# Tuning a nanobody against a Ronaldovirus tail assembly chaperone

The target is a tail assembly chaperone from Ronaldovirus, possibly a single domain of it. The site is mostly helical, with some loop residues, and mixes charged and hydrophobic side chains.

Target: MHIITFREADGSVVNHGDTLVDFRGDEATFVSASRPMDSCRSGKVVTNREGMTWSHESYDNVFDCAAVDIDDPEAKLLVAQRYGQDSKVFEALSRAIDAQMTAELQKLLYSNPWATE

Starting nanobody: EVQLVESGGGVVQPGGSLRLSCAASGFIFVFYVMYWYRQAAGIERELIAKIDSLGTKVYVDSVKGRFTISRDNSENTMYLQMNSLRAEDTGLYYCATMRLSGGEKELVWGQGTLVTVSS

Backbone model:
């Protein structure tokens, strides 16, 4: 399982320590994705809010992001069904999966002509 | 069953052109990055081009400007247009993909199509 969280607006990856903004405009610091999206449910993310001693778990759409397991063979289909094949999330997911598959193929073949990039 | 079948190879003079095809079946072609490799006698297979699921194309320097990779997702087919062919381009040309199946990564190759560049 390899969960990547994408911002819905531009497909950028949410990293540990990044700021997310909820639907009210309130800020939180991203900690991790706790559950990827699946056919039935939104994913979940864990955040810290300033002045709080506890982490909070929320549905990913509270912060307009998508938590996706890129090792899931159905990941592209799930994202396409939910966000559309023309979405920034689908584009970003596709690039992440394609990059992972290229790296795995090149490991198996011992050569990686793209490694200097 | 996942299958890749190359075609379009043949004998051509230096400076000539060929168009190779890779027909795919058994998987959702539009979702996968596709590759062209070639293998000359006595040499390891080398990657020459790839086209990702979004249509982005990347080439190694030795073919850049002479070869064009493309895909037709409605026909589940990838192509390699080879122009300005040289003797050094002689070899078996393979299409390939890496797919995820049941949580495991699966390497798929075609059987290859032979390209011979000679006068």
């Amino acid at each position: 399982m390899h969960i990547i969280t994408f911002r819905e607006a531009d497909g950028s990856v949410v990293n540990h320590g990044d700021t997310l903004v909820d639907f009210r405009g309130d800020e939180a610091t991203f900690v991790s994705a706790s559950r990827p999206m699946d056919s039935c449910r939104s994913g979940k993310v864990v955040t810290n809010r300033e002045g709080m001693t506890w982490s909070h778990e929320s549905y990913d759409n509270v912060f307009d992001c998508a938590a996706v397991d890129i090792d899931d063979p159905e990941a592209k289909l799930l994202v396409a069904q939910r966000y559309g094949q023309d979405s920034k999330v689908f584009e970003a997911l596709s690039r992440a999966i394609d990059a992972q598959m290229t790296a795995e193929l090149q490991k198996l073949l011992y050569s990686n002509p793209w490694a200097t990039e | 069953e996942v299958q890749l079948v190359e075609s379009g190879g043949g004998v051509v003079q230096p400076g000539g052109s060929l168009r190779l095809s890779c027909a795919a079946s058994g998987f959702i072609f539009v979702f996968y990055v596709m590759y062209w490799y070639r293998q000359a006698a006595g040499i390891e297979r080398e990657l020459i081009a790839k086209i990702d699921s979004l249509g982005t194309k990347v080439y190694v320097d030795s073919v850049k400007g002479r070869f064009t990779i493309s895909r037709d997702n409605s026909e589940n087919t990838m192509y390699l247009q080879m122009n300005s062919l040289r003797a050094e381009d002689t070899g078996l040309y393979y299409c390939a993909t890496m797919r995820l199946s049941g949580g495991e990564k699966e390497l798929v190759w075609g059987q290859g199509t032979l390209v011979t560049v000679s006068s």

All structures and binding effects here are computed, not measured. Numbering is sequential along each chain and follows no antibody scheme. Each mutant is made from, and compared with, the incumbent, meaning the best nanobody so far.

## 1. V30S

Val30 in CDR1 has no lasting contact with the target. With serine, predicted affinity is higher, and this mutant becomes the incumbent. Ser30 finds no steady partner either, so contacts don't explain the gain.

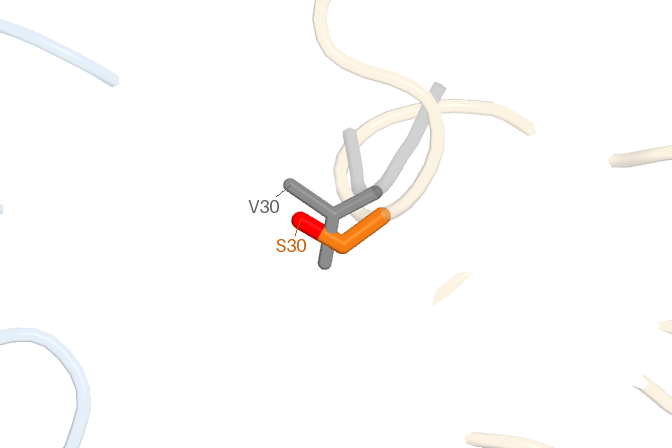
V30S, with the old side chain in gray and the new in orange; target residues, blue in close-ups, are too distant to appear. In every panel, a dashed line is a polar contact in that particular model; the description keeps to bonds found in a majority of the models.

## 2. F31M

Phe31 in CDR1 rests against the target's Lys76, Leu77 and Phe90, and its backbone hydrogen-bonds to Lys76. Methionine underperforms badly in silico. It holds on to Lys76 but loses Leu77 and Phe90. That hydrophobic packing probably matters more than the polar contacts CDR2 gains with target Arg95.

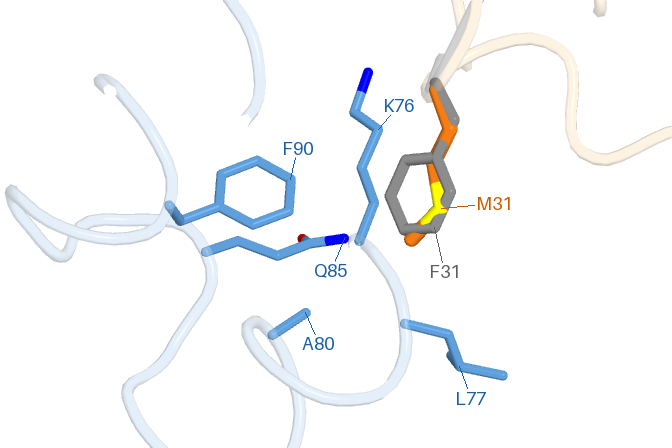
F31M beside target Lys76, Leu77 and Phe90.

## 3. S53G

Ser53 in CDR2 hydrogen-bonds to target Lys76 and Asp98, and its backbone also bonds to Asp98. The predicted effect of glycine is strongly negative. No reliable binding pose emerges, but losing the hydroxyl and loosening the loop are plausible causes.

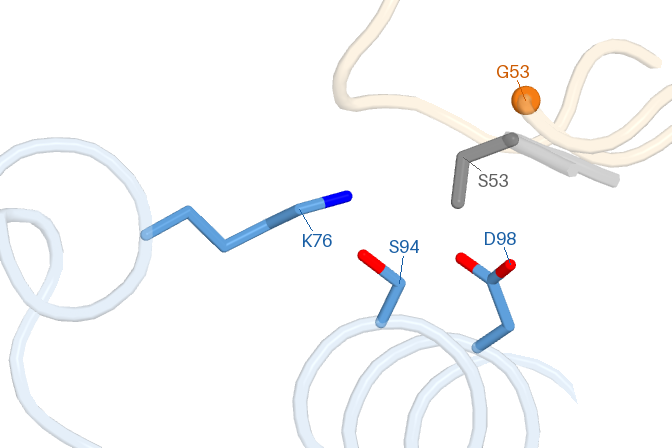
S53G laid onto the earlier design's pose, with target Lys76, Ser94 and Asp98.

## 4. L54Y

Leu54 in CDR2 lies against target Ser94 and Arg95. Predicted affinity is much lower with tyrosine. The ring touches target Glu91 instead, suggesting it is too bulky for leucine's spot. A salt bridge gained between nanobody Asp52 and target Arg95 does not compensate.

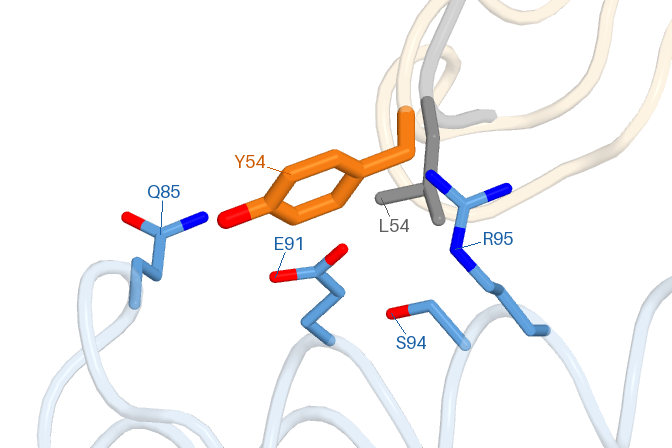
L54Y near target Glu91, Ser94 and Arg95.

## 5. K105D

In the incumbent, Lys105 of CDR3 forms a salt bridge with target Asp71 and runs along Gln100, Met101 and Glu104. The aspartate mutant underperforms by a wide margin in silico. Its placement is uncertain, though a short acid would probably lose packing and be repelled by Asp71 and Glu104.

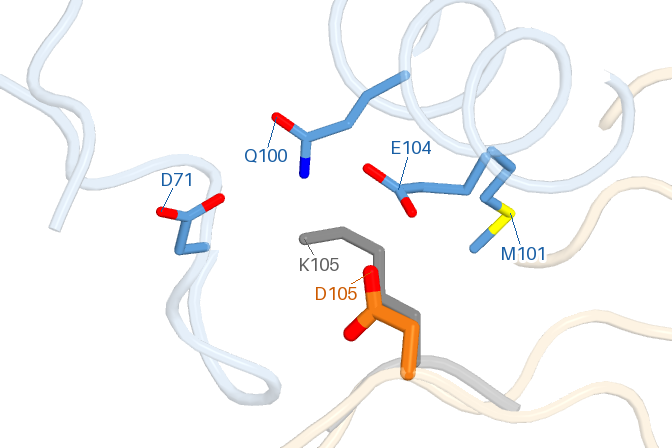
K105D with target Asp71, Gln100, Met101 and Glu104.

## 6. R99T

Arg99 in CDR3 makes no consistent target contact. Threonine has a positive predicted effect, so R99T joins V30S in the incumbent. Thr99 also lacks a steady partner, but nanobody Leu107 now meets target Leu108. The benefit may be indirect, through how CDR3 sits.

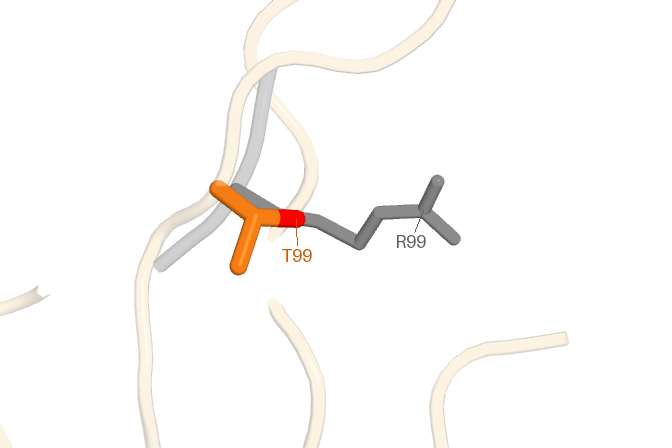
R99T, with no target residue near enough to draw.

## 7. T56H

Thr56 in CDR2 only grazes target Arg95. Histidine leaves predicted affinity about the same, and the incumbent stays. His56 has no persistent contact, which suggests the touch on Arg95 contributes little.

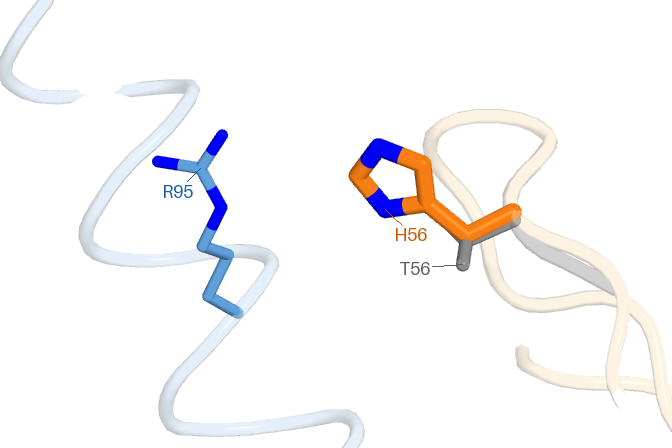
T56H next to target Arg95.

## 8. L107K

Leu107 in CDR3 nestles against target Leu105 and Leu108. Swapping in lysine gives far lower predicted affinity. Both leucines are still contacted, so the likely cost is placing a charge against a hydrophobic surface.

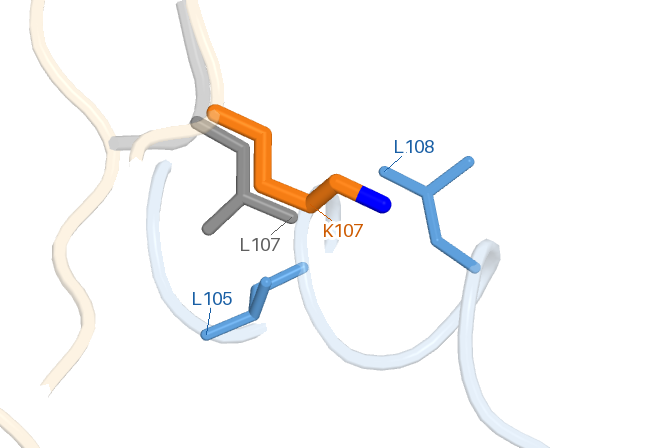
L107K with target Leu105 and Leu108.

## 9. F31L

Leucine replaces nanobody Phe31, whose ring touches target Lys76, Leu77 and Phe90. The predicted effect is sharply negative. As with methionine, only the Lys76 contacts survive, so hydrophobicity without the ring's shape seems insufficient. Elsewhere, nanobody Lys105 leaves target Gln100 and gains a salt bridge to Glu104.

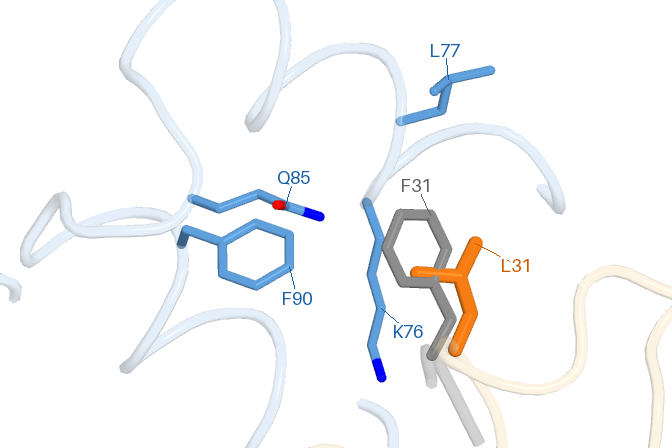
F31L near target Lys76, Leu77 and Phe90.

## 10. K105T

Nanobody Lys105, which spans target Asp71, Gln100, Met101 and Glu104, becomes threonine. This mutant underperforms in silico. Thr105 touches only Met101 and is probably too short to reach the rest.

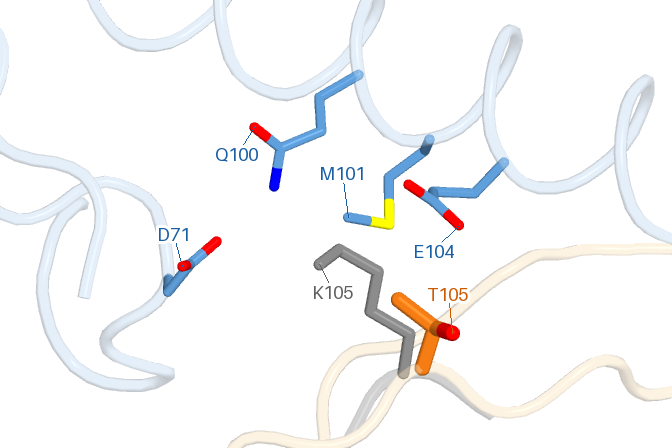
K105T beside target Asp71, Gln100, Met101 and Glu104.

## 11. L107M

Methionine takes the place of nanobody Leu107, the partner of target Leu105 and Leu108. Predicted affinity is lower. Met107 keeps Leu108 but trades Leu105 for Leu109. Staying hydrophobic appears to cost less than adding a charge, while branched leucine seems the better fit.

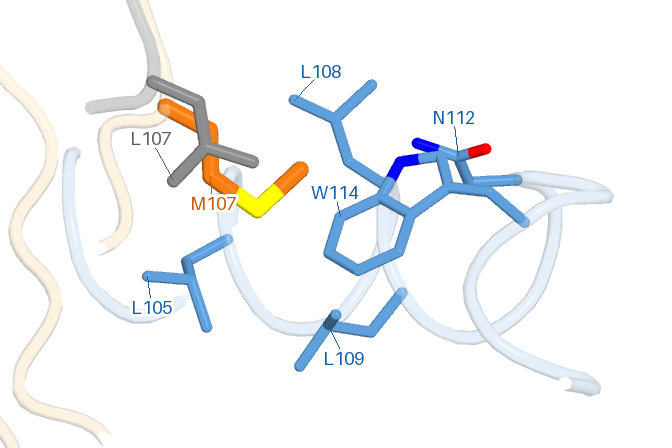
L107M among target Leu105, Leu108 and Leu109.

## 12. K105G

Glycine replaces nanobody Lys105, which pairs with target Asp71 and lies along Gln100, Met101 and Glu104. In silico, the mutant underperforms severely. Gly105 merely brushes target Glu104 and Leu108. Lost contacts and a floppier loop probably outweigh a new hydrogen bond from nanobody Lys50 to target Thr102.

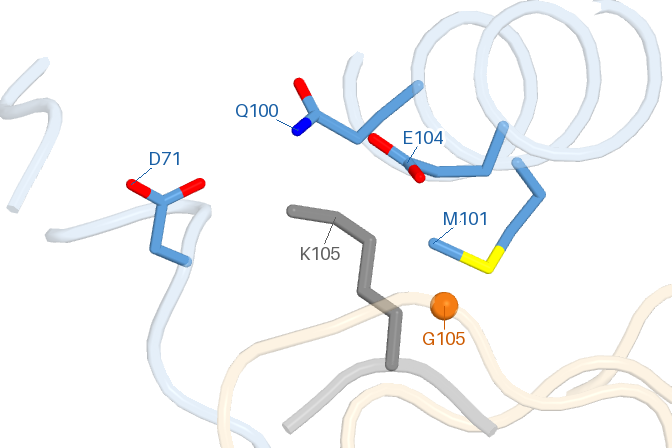
K105G near target Asp71, Gln100, Met101 and Glu104.

## 13. K105Y

Here nanobody Lys105, with its salt bridge to target Asp71 and its helix packing, becomes tyrosine. The predicted effect is roughly neutral, and lysine stays. Tyr105 hydrogen-bonds to Asp71 and still covers target Gln100, Met101 and Glu104. Reach and a hydrogen-bond donor at the tip apparently matter more than positive charge.

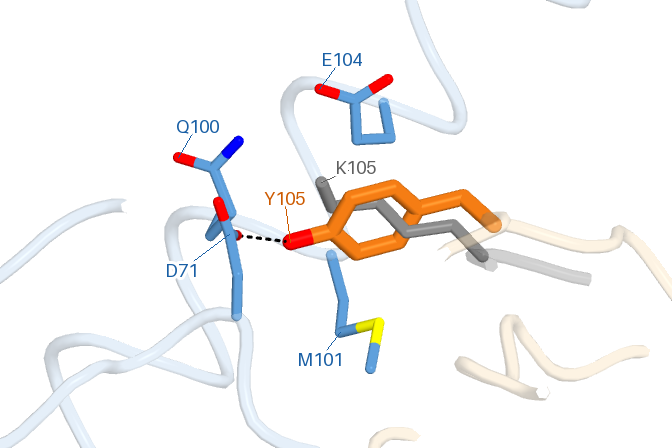
K105Y alongside target Asp71, Gln100, Met101 and Glu104.

## 14. Y35L

Tyr35 in CDR1 hydrogen-bonds to the backbone and side chain of target Thr102, and leans on Thr102 and Leu105. Leucine has a negative predicted effect. It retains only Leu105. Nanobody Tyr37 also loses target Leu105 and Leu109, and nanobody Leu100 loses Asp71, although nanobody Lys50 gains a bond to Thr102. Tyr35 may therefore help seat the surrounding interface.

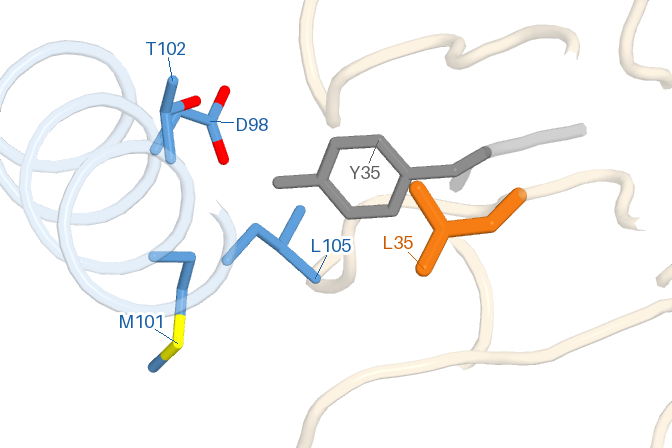
Y35L with target Asp98, Met101, Thr102 and Leu105.

## 15. F31I

Nanobody Phe31, set against target Lys76, Leu77 and Phe90, changes to isoleucine. Predicted affinity is far lower. There is no dependable pose to inspect, but a short, branched side chain presumably cannot cover what the ring does.

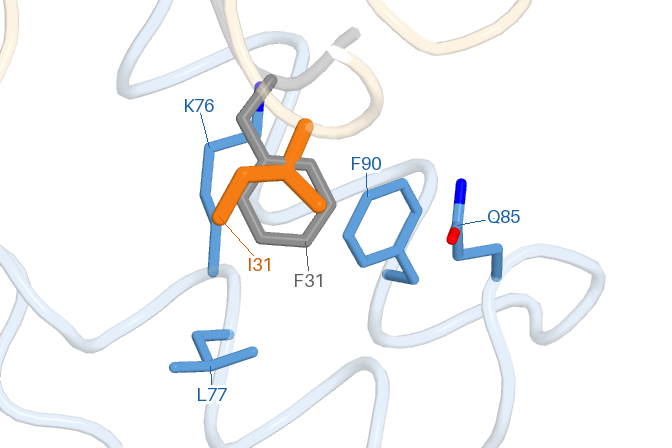
F31I alongside target Lys76, Leu77 and Phe90.

## 16. F31W

Tryptophan stands in for nanobody Phe31 at the target's Lys76, Leu77 and Phe90 patch. It underperforms heavily in silico. Trp31 keeps all those contacts, yet nanobody Ser53 loses its hydrogen bond to Lys76. The larger ring may disturb that neighboring interaction.

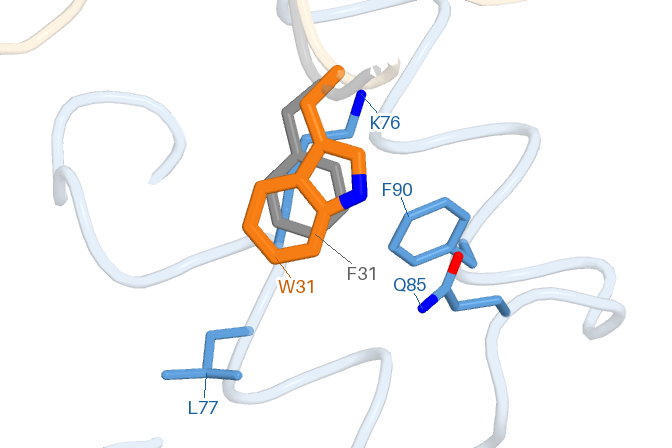
F31W with target Lys76, Leu77 and Phe90.

## 17. Y35R

Nanobody Tyr35, bonded to target Thr102 and touching Leu105, becomes arginine. The predicted effect is large and negative. The complex cannot be modelled with confidence. Burying a charge near Leu105 could explain why arginine fares worse than leucine.

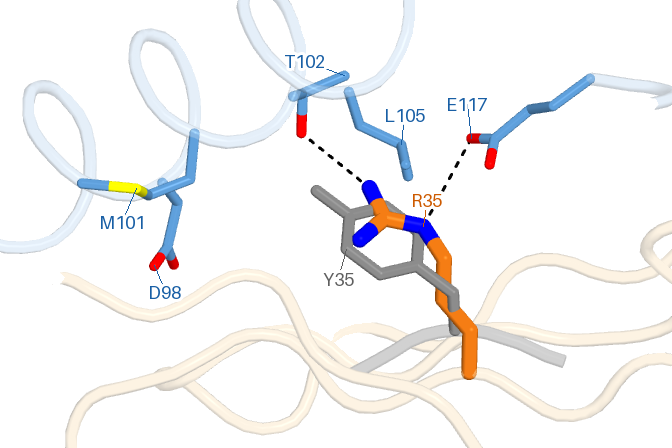
Y35R near target Asp98, Met101, Thr102 and Leu105.

## 18. L100F

Leu100 in CDR3 contacts target Asp71, Pro73 and Met101. Phenylalanine outperforms it in silico and is carried forward. Phe100 touches the same residues, while nanobody Lys105 gains a hydrogen bond to target Gln100. The flat ring probably packs more fully against proline and methionine, both common partners for aromatics.

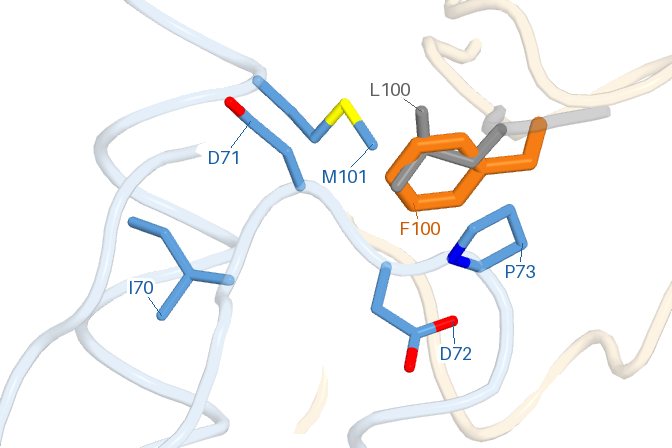
L100F beside target Asp71, Pro73 and Met101.

## What the target wants

The best design is V30S/R99T/L100F, with a confidently modelled interface and much higher predicted affinity than the start.

Final nanobody: EVQLVESGGGVVQPGGSLRLSCAASGFIFSFYVMYWYRQAAGIERELIAKIDSLGTKVYVDSVKGRFTISRDNSENTMYLQMNSLRAEDTGLYYCATMTFSGGEKELVWGQGTLVTVSS

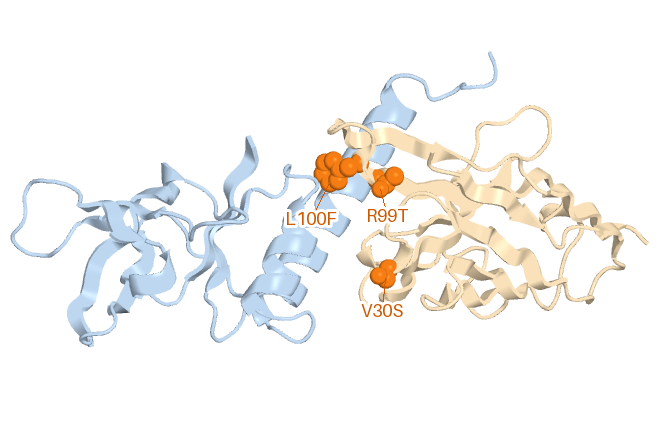
The final complex, with the target in pale blue, the nanobody in pale orange and the mutated side chains as orange spheres.

The predictions favor well-fitted aromatics on the nanobody: Phe31 against target Lys76, Leu77 and Phe90, Tyr35 bonding to target Thr102, and Phe100 over target Pro73 and Met101. They favor serine at nanobody position 53 to link target Lys76 and Asp98, leucine at 54 against target Ser94 and Arg95, and leucine at 107 against target Leu105 and Leu108.

Nanobody position 105 does best in silico with a long side chain, lysine or tyrosine, that lies along the helix and offers a polar tip to target Asp71. Away from direct contact, the predictions prefer serine at 30 and threonine at 99, and position 56 tolerates histidine. Nanobody Tyr37 and Met98 also cover the target's leucine-rich surface, but no mutant tests them.

On the nanobody, the predictions argue against smaller or larger replacements for Phe31, leucine or arginine at 35, glycine at 53, tyrosine at 54, short or acidic residues at 105, and methionine or especially lysine at 107.